Reshaping a minibinder for a Sphingomonas metallopeptidase domain

The surface this binder covers is a largely hydrophobic stretch of helices, bordered by loops and a few charged side chains. It belongs to a zincin-like metallopeptidase domain-containing protein from Sphingomonas.

Target sequence: LDQIDGLPAYYYPVPAPPEPRIESRHRAAIDAFFGGLPATVRHGGDQAFYSPIGDYIQLPQRGAFRSDDHYASTLAHEYVHYSGAPQRLNREFGKKFGDNAYAFEELVACIGQCLVCADLNLPGELHDNHASYVDHWLKILKGDSSAIIKAAAKAEQAVTWLHNAAAGGAPEIDQPEALAA

Starting binder: MSFFEAFVEYAEENLSDSSGADLIEEAKEALEEGDEERLSEALFEFLEESQMGLDLLMTAAYKKRNQ

The predicted pose of the binder on its target:
Amino acid sequence: LDQIDGLPAYYYPVPAPPEPRIESRHRAAIDAFFGGLPATVRHGGDQAFYSPIGDYIQLPQRGAFRSDDHYASTLAHEYVHYSGAPQRLNREFGKKFGDNAYAFEELVACIGQCLVCADLNLPGELHDNHASYVDHWLKILKGDSSAIIKAAAKAEQAVTWLHNAAAGGAPEIDQPEALAA
Amino acid sequence: MSFFEAFVEYAEENLSDSSGADLIEEAKEALEEGDEERLSEALFEFLEESQMGLDLLMTAAYKKRNQ
Repeated sequence: LDQIDGLPAYYYPVPAPPEPRIESRHRAAIDAFFGGLPATVRHGGDQAFYSPIGDYIQLPQRGAFRSDDHYASTLAHEYVHYSGAPQRLNREFGKKFGDNAYAFEELVACIGQCLVCADLNLPGELHDNHASYVDHWLKILKGDSSAIIKAAAKAEQAVTWLHNAAAGGAPEIDQPEALAA
Repeated sequence: MSFFEAFVEYAEENLSDSSGADLIEEAKEALEEGDEERLSEALFEFLEESQMGLDLLMTAAYKKRNQ
């Protein structure tokens, strides 16, 4: 975990589900959007994160989420981080959990998550504990008055990148040919 | 059609407090002038005082995307 060469993973809290799962009216849109995206997404454990070193996303199994909407919202957050890797948008990832670059990247991901959720018509109440999470990162960035506008600009770039990566399905509905099938 | 235009509009609609109103008015002026540093300062202070940050960000995203 504290490996000398390791960058910290970008975790996002997943609250325990208090109720049986709720079916999502947005399942088709969720599946179309994320199904077009290229990251390795692993399912297991009780933590959601993006690993910059391994370049993969991990989430708990879908049943650990209160709803498909909560799953999608969490996945969107980690996909924003994914878009920032050096081979993609090349944002600055933090070197230690909670440093300024880490906090800035989390603010980017929180804003981008909101933009993706809006694009998928997900309800705003999904993020019951998210307000305290955002406030935490804003407090770390208190000495940088430009943080909000810089993070919003990066979030818009990230969400544009995600739509372009997924766009083969949405605007053109251009399914990859299954020649080997 | 700017994410910040949607943010300022939503905050203005939901704000009656004079101190928050001053910050939003400052953000509006900065937005009209293209003064990004001034805009960011006003919005940062507003979010810090309002304790509404995520709700405002989420609602602004919806306004931007529904244009």

Every structure and outcome here is computed, and none comes from a measurement. The binder has 67 residues, so any residue numbered above 100 is the target's. Each round starts from the running best, and its changes carry forward only if predicted binding improves.

Round 1. Would dropping isoleucine in place of Arg65 from the panel mean missing a better binder?

Prediction: No, drop it; binding declines. Arg65, on the binder's fourth helix, forms a salt bridge with target Asp119. With isoleucine, the binder finds no reliable placement, plausibly because this site needs a polar partner.

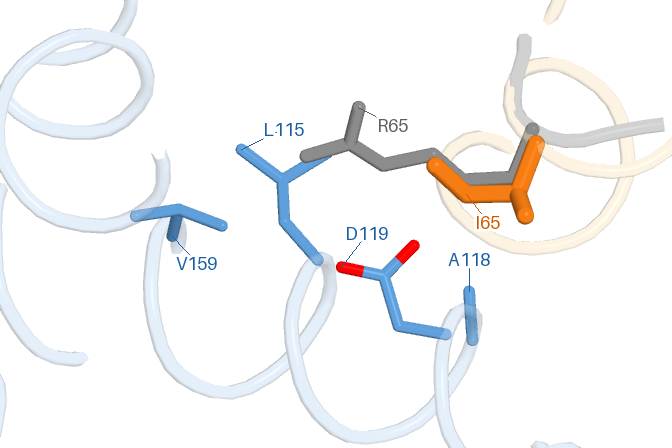
Isoleucine (orange) in place of Arg65 (gray), with target Leu115, Ala118 and Asp119 in blue. Dashes in these pictures mark polar contacts in a single prediction; the text goes by what most predictions agree on, which may be fewer bonds.

Round 2. Give a verdict on tyrosine in place of Glu41 with lysine in place of Tyr62: tighter, looser or the same binding?

Prediction: Looser. Glu41, on the third helix, rests against target Ser145, while Tyr62, on the fourth, touches Ala118 and hydrogen-bonds to the Leu122 backbone. The variant has no convincing bound arrangement, and either change could be responsible.

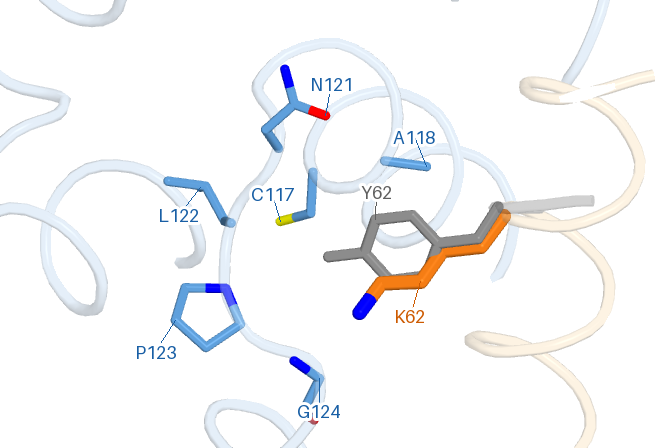
Lysine in place of Tyr62, near target Ala118, Asn121 and Leu122.

Round 3. True or false: tyrosine in place of Ala61 would outperform the running best.

Prediction: False, it would underperform. Ala61, on the fourth helix, nestles against target Cys114 and Leu115. The variant cannot be docked with confidence, which suggests too little room for a ring.

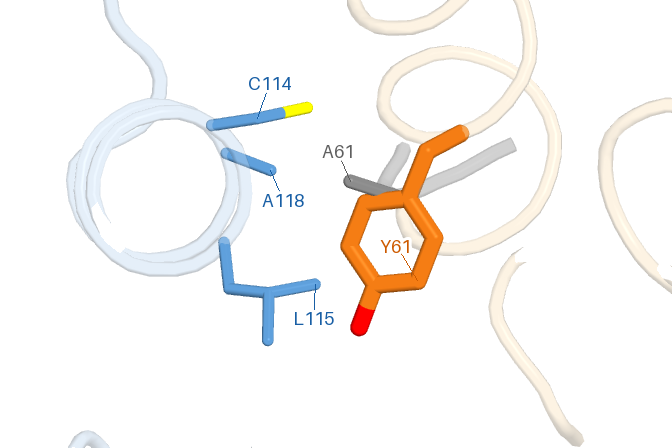
Tyrosine in place of Ala61, beside target Cys114, Leu115 and Ala118.

Round 4. Would leaving out proline in place of Gly53 mean missing a better binder?

Prediction: Yes, keep it; it binds better. Gly53 has no lasting target contact, whereas proline meets Ala131. The binder shifts, bringing Leu39 against target Ile149 and Leu43 against Ile148, which Leu47 leaves. Proline may help by stiffening the start of the fourth helix. This becomes the running best.

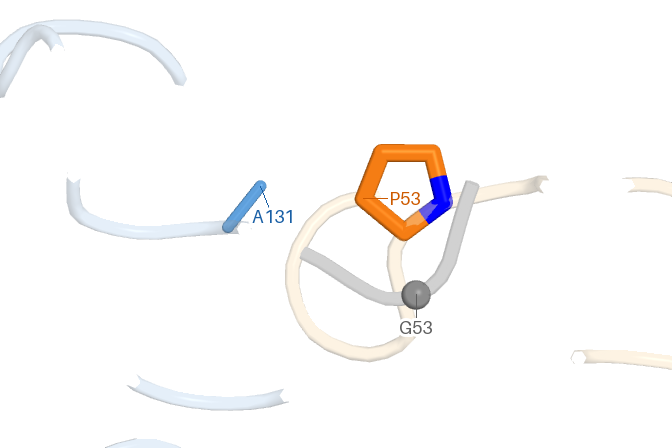
Proline in place of Gly53, with target Ala131.

Round 5. What is the verdict on threonine in place of Ser2: tighter, looser or the same?

Prediction: About the same. Neither side chain engages the target steadily from this loop, so the added methyl group probably has little to act on. Ser2 stays.

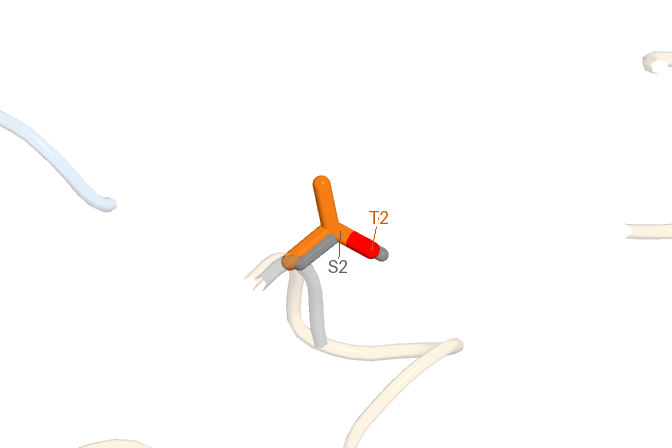
Threonine in place of Ser2, with no target residue near enough to draw.

Round 6. True or false: phenylalanine in place of Leu54 with tryptophan in place of Tyr62 would beat the running best.

Prediction: False, it would do worse. On the fourth helix, Leu54 now touches target Ile111, Val134 and Leu138, and Tyr62 hydrogen-bonds to Asp119. Enlarging both leaves the binder's placement uncertain. Crowding is possible, but cannot be pinned on either change.

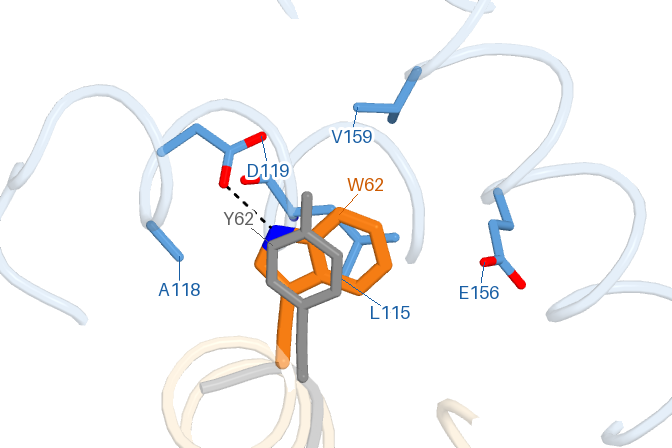
Tryptophan in place of Tyr62, near target Leu115, Ala118 and Asp119.

Round 7. Would skipping leucine in place of Phe4 with methionine in place of Leu57 mean missing a better binder?

Prediction: Yes, keep the pair; it binds far better. On the first helix, Leu4 retains phenylalanine's contacts with target Ile149 and Ala152 and adds Ile148. On the fourth, Met57 reaches Ile111 and Val134, where Leu57 has no steady partner. The binder resettles, and its Phe3 gains Ile111, Leu115 and Glu156. Flexible, nonpolar side chains seem to fit this hydrophobic surface well, though the credit cannot be divided. Both carry forward.

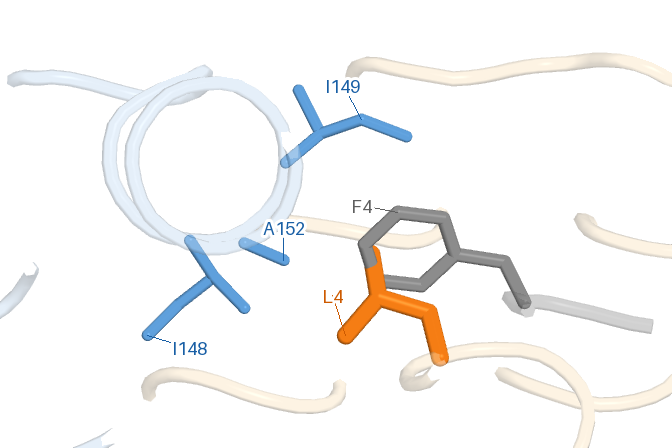
Leucine in place of Phe4, with target Ile148, Ile149 and Ala152.

Round 8. Give a verdict on glutamate in place of Ser2: tighter, looser or the same?

Prediction: Looser. Ser2 only grazes target Glu156, while Glu2 hydrogen-bonds to it through the binder's backbone. Elsewhere, Arg65 loses its bond to target Asn121. Repulsion between the glutamates may contribute, but the contacts do not settle the cause.

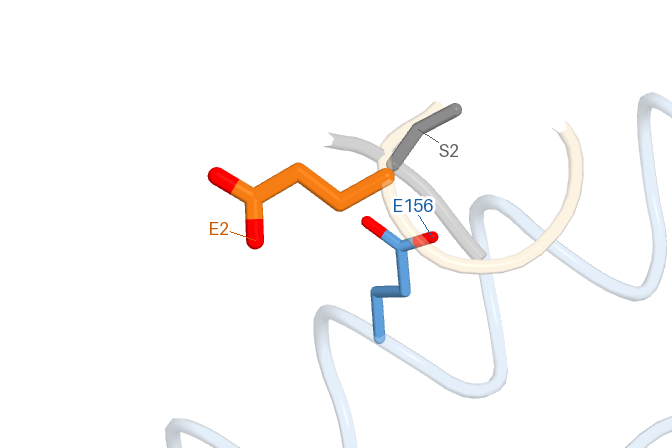
Glutamate in place of Ser2, beside target Glu156.

Round 9. True or false: glutamate in place of Leu54 would outperform the running best.

Prediction: True, it would. Leu54 lies against target Cys114, His127 and Val134. Glutamate still touches Val134 and hydrogen-bonds to Ser132 and the backbone of Tyr133 and Val134. These residues begin a target helix, where exposed backbone NH groups probably welcome a carboxylate. Glu54 joins the running best.

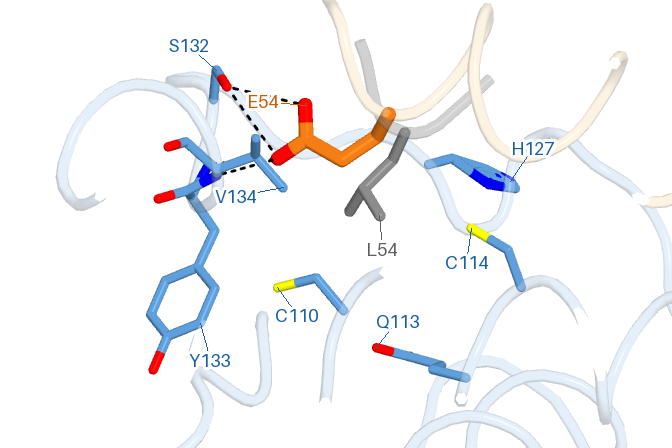
Glutamate in place of Leu54, with target Ser132, Tyr133 and Val134.

Round 10. Would dropping aspartate in place of Phe44 mean missing a better binder?

Prediction: No, drop it; binding declines sharply. From the third helix, Phe44 sits among target Leu138, Leu141, Lys142, Ala147 and Ile148. Aspartate merely brushes Asp144 and Ile148. A short, charged side chain presumably leaves this mostly nonpolar pocket unfilled.

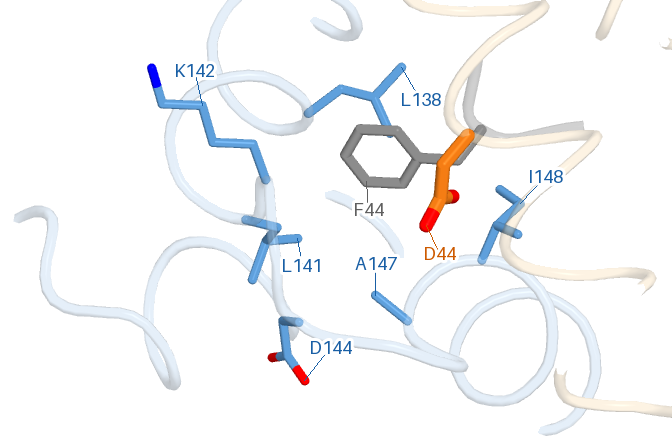
Aspartate in place of Phe44, among target Leu138, Leu141, Lys142 and Ile148.

Round 11. Is binding tighter, looser or the same with tryptophan in place of Arg65?

Prediction: Far looser. Arg65 now hydrogen-bonds to target Asn121 and the Ala118 backbone. Tryptophan still touches Ala118 but bonds to Asp119 instead, and the binder's Phe3, Ser40 and Leu43 lose contacts. Taken with the isoleucine result, this suggests that arginine's reach and polar tip suit this edge.

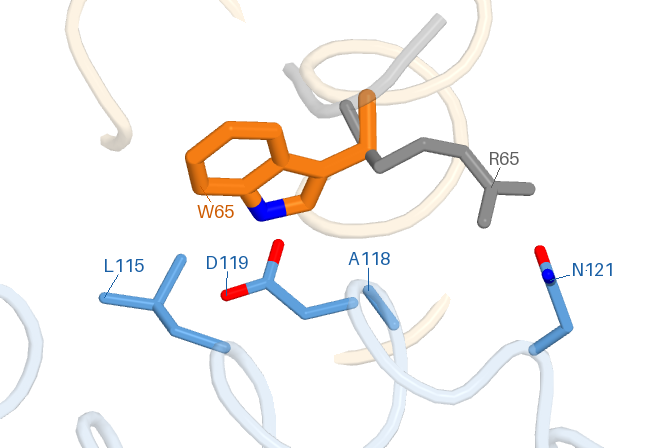
Tryptophan in place of Arg65, near target Ala118, Asp119 and Asn121.

Round 12. True or false: phenylalanine in place of Ser40 with lysine in place of Leu47 would beat the running best.

Prediction: False, it would fall far short. On the third helix, Ser40 hydrogen-bonds to the target backbone at Ser145, Ala147, Ile148 and Ile149, while Leu47 skims Leu138 and Ile148. No dependable complex emerges for the variant. Losing serine's snug fit is a likely cause, although lysine near nonpolar residues could also hurt.

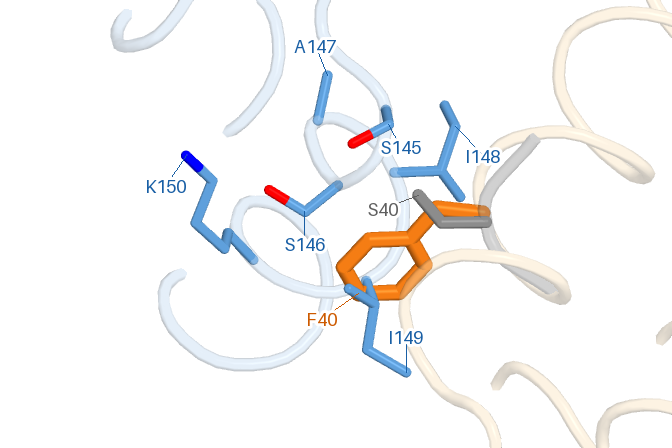
Phenylalanine in place of Ser40, overlaid on the earlier design's pose, with target Ser145 through Lys150.

Round 13. Would omitting isoleucine in place of Met58 with methionine in place of Lys64 mean missing a better binder?

Prediction: No; binding falls steeply. On the fourth helix, Met58 touches target Cys114, Cys117, Ala118 and Gly124, and isoleucine keeps only Cys114 and Gly124. Position 64 hardly reaches Leu115 and Glu156 with either side chain. Isoleucine's branching near the backbone may strain the helix, but neither change is tested alone.

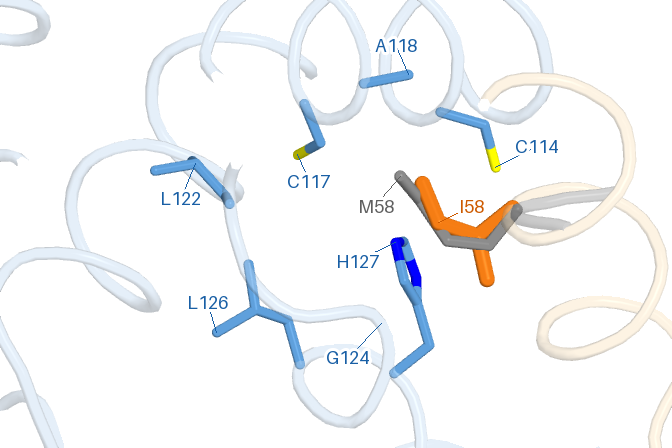
Isoleucine in place of Met58, with target Cys114, Cys117, Ala118 and Gly124.

Round 14. Give a verdict on leucine in place of Met58: tighter, looser or the same?

Prediction: About the same. Leucine also gives up target Cys117 and Ala118, while the binder's Asp55 gains a hydrogen bond to His127. Those lost contacts alone therefore seem unlikely to explain the previous round. Met58 stays.

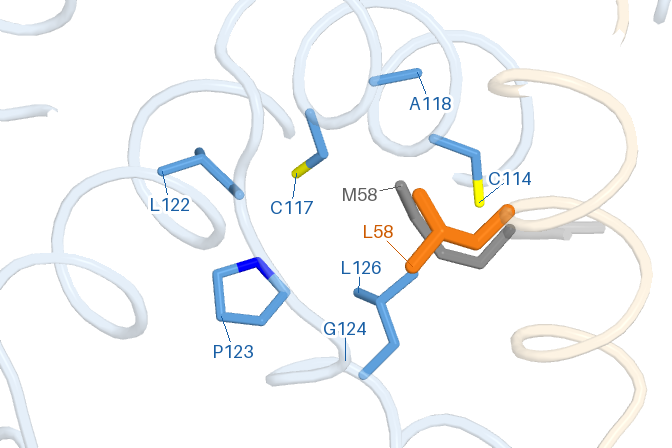
Leucine in place of Met58, with target Cys114, Cys117, Ala118 and Gly124.

Round 15. True or false: methionine in place of Leu43 with leucine in place of Ala61 would outperform the running best.

Prediction: False, it would do far worse. Position 43, on the third helix, touches target Ile148 either way. Leu61 loses alanine's hold on Cys114 and Leu115 and only grazes Ala118, and the binder shifts, pulling Leu4 off Ile148 and Ala152. Bulk at position 61 is the likelier cause given round 3, though Met43 may contribute.

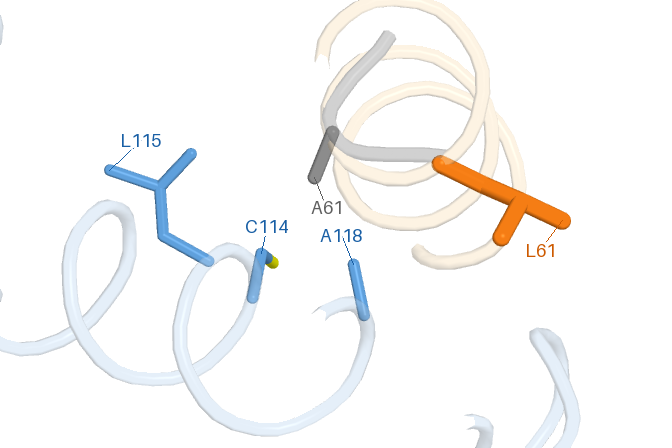
Leucine in place of Ala61, beside target Cys114, Leu115 and Ala118.

Round 16. Would dropping tyrosine in place of Leu47 with arginine in place of Met58 mean missing a better binder?

Prediction: No, drop them; binding is far weaker. Tyr47 turns leucine's glancing touch on target Leu138 into a firm one and hydrogen-bonds to Asp135. Arg58 leaves methionine's site for a salt bridge with Glu125. The binder moves, and Ser40 loses its bonds to Ala147 and Ile148. The new polar contacts apparently cannot repay what the pair disrupts.

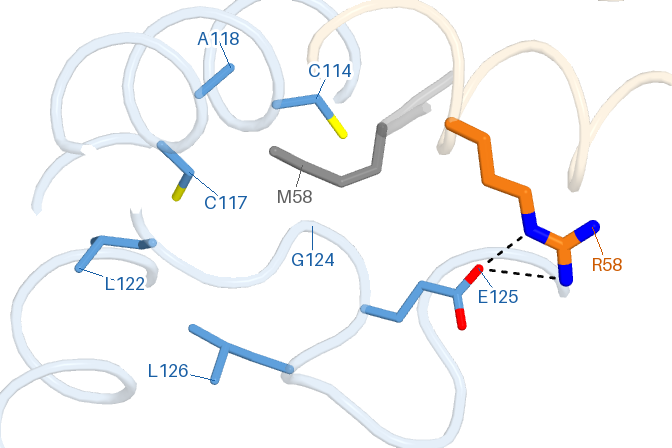
Arginine in place of Met58, near target Cys114, Gly124 and Glu125.

The overall best design comes from round 9 and carries Leu4, Pro53, Glu54 and Met57. It is predicted to bind far better than the start, with a confidently modelled interface.

Final binder: MSFLEAFVEYAEENLSDSSGADLIEEAKEALEEGDEERLSEALFEFLEESQMPEDLMMTAAYKKRNQ

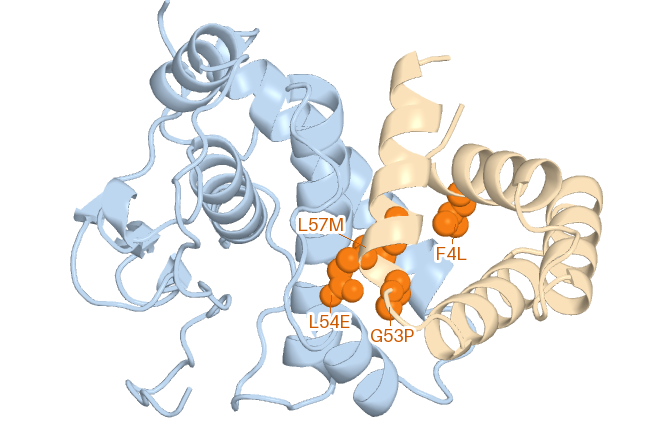
The whole final complex, with the target pale blue, the binder pale orange and side chains that differ from the start as orange spheres.

The predictions favor a hydrophobic center: an aromatic Phe44 against target Leu138, Leu141 and Ile148, Phe3 against Ile111 and Leu115, and the jointly introduced Leu4 and Met57 against Ile149 and Val134 respectively. Methionine or leucine serves at position 58, and a small alanine at 61.

Around that center, they favor proline at 53 and polar side chains that bond to the target's backbone: serine at 40, glutamate at 54 and arginine at 65. Tyr62 makes such a bond too, though it is never changed alone. They argue against aspartate at 44, glutamate at 2, bulk at 61, hydrophobic replacements at 65 and, less certainly, bulk at 40 or charge at 58.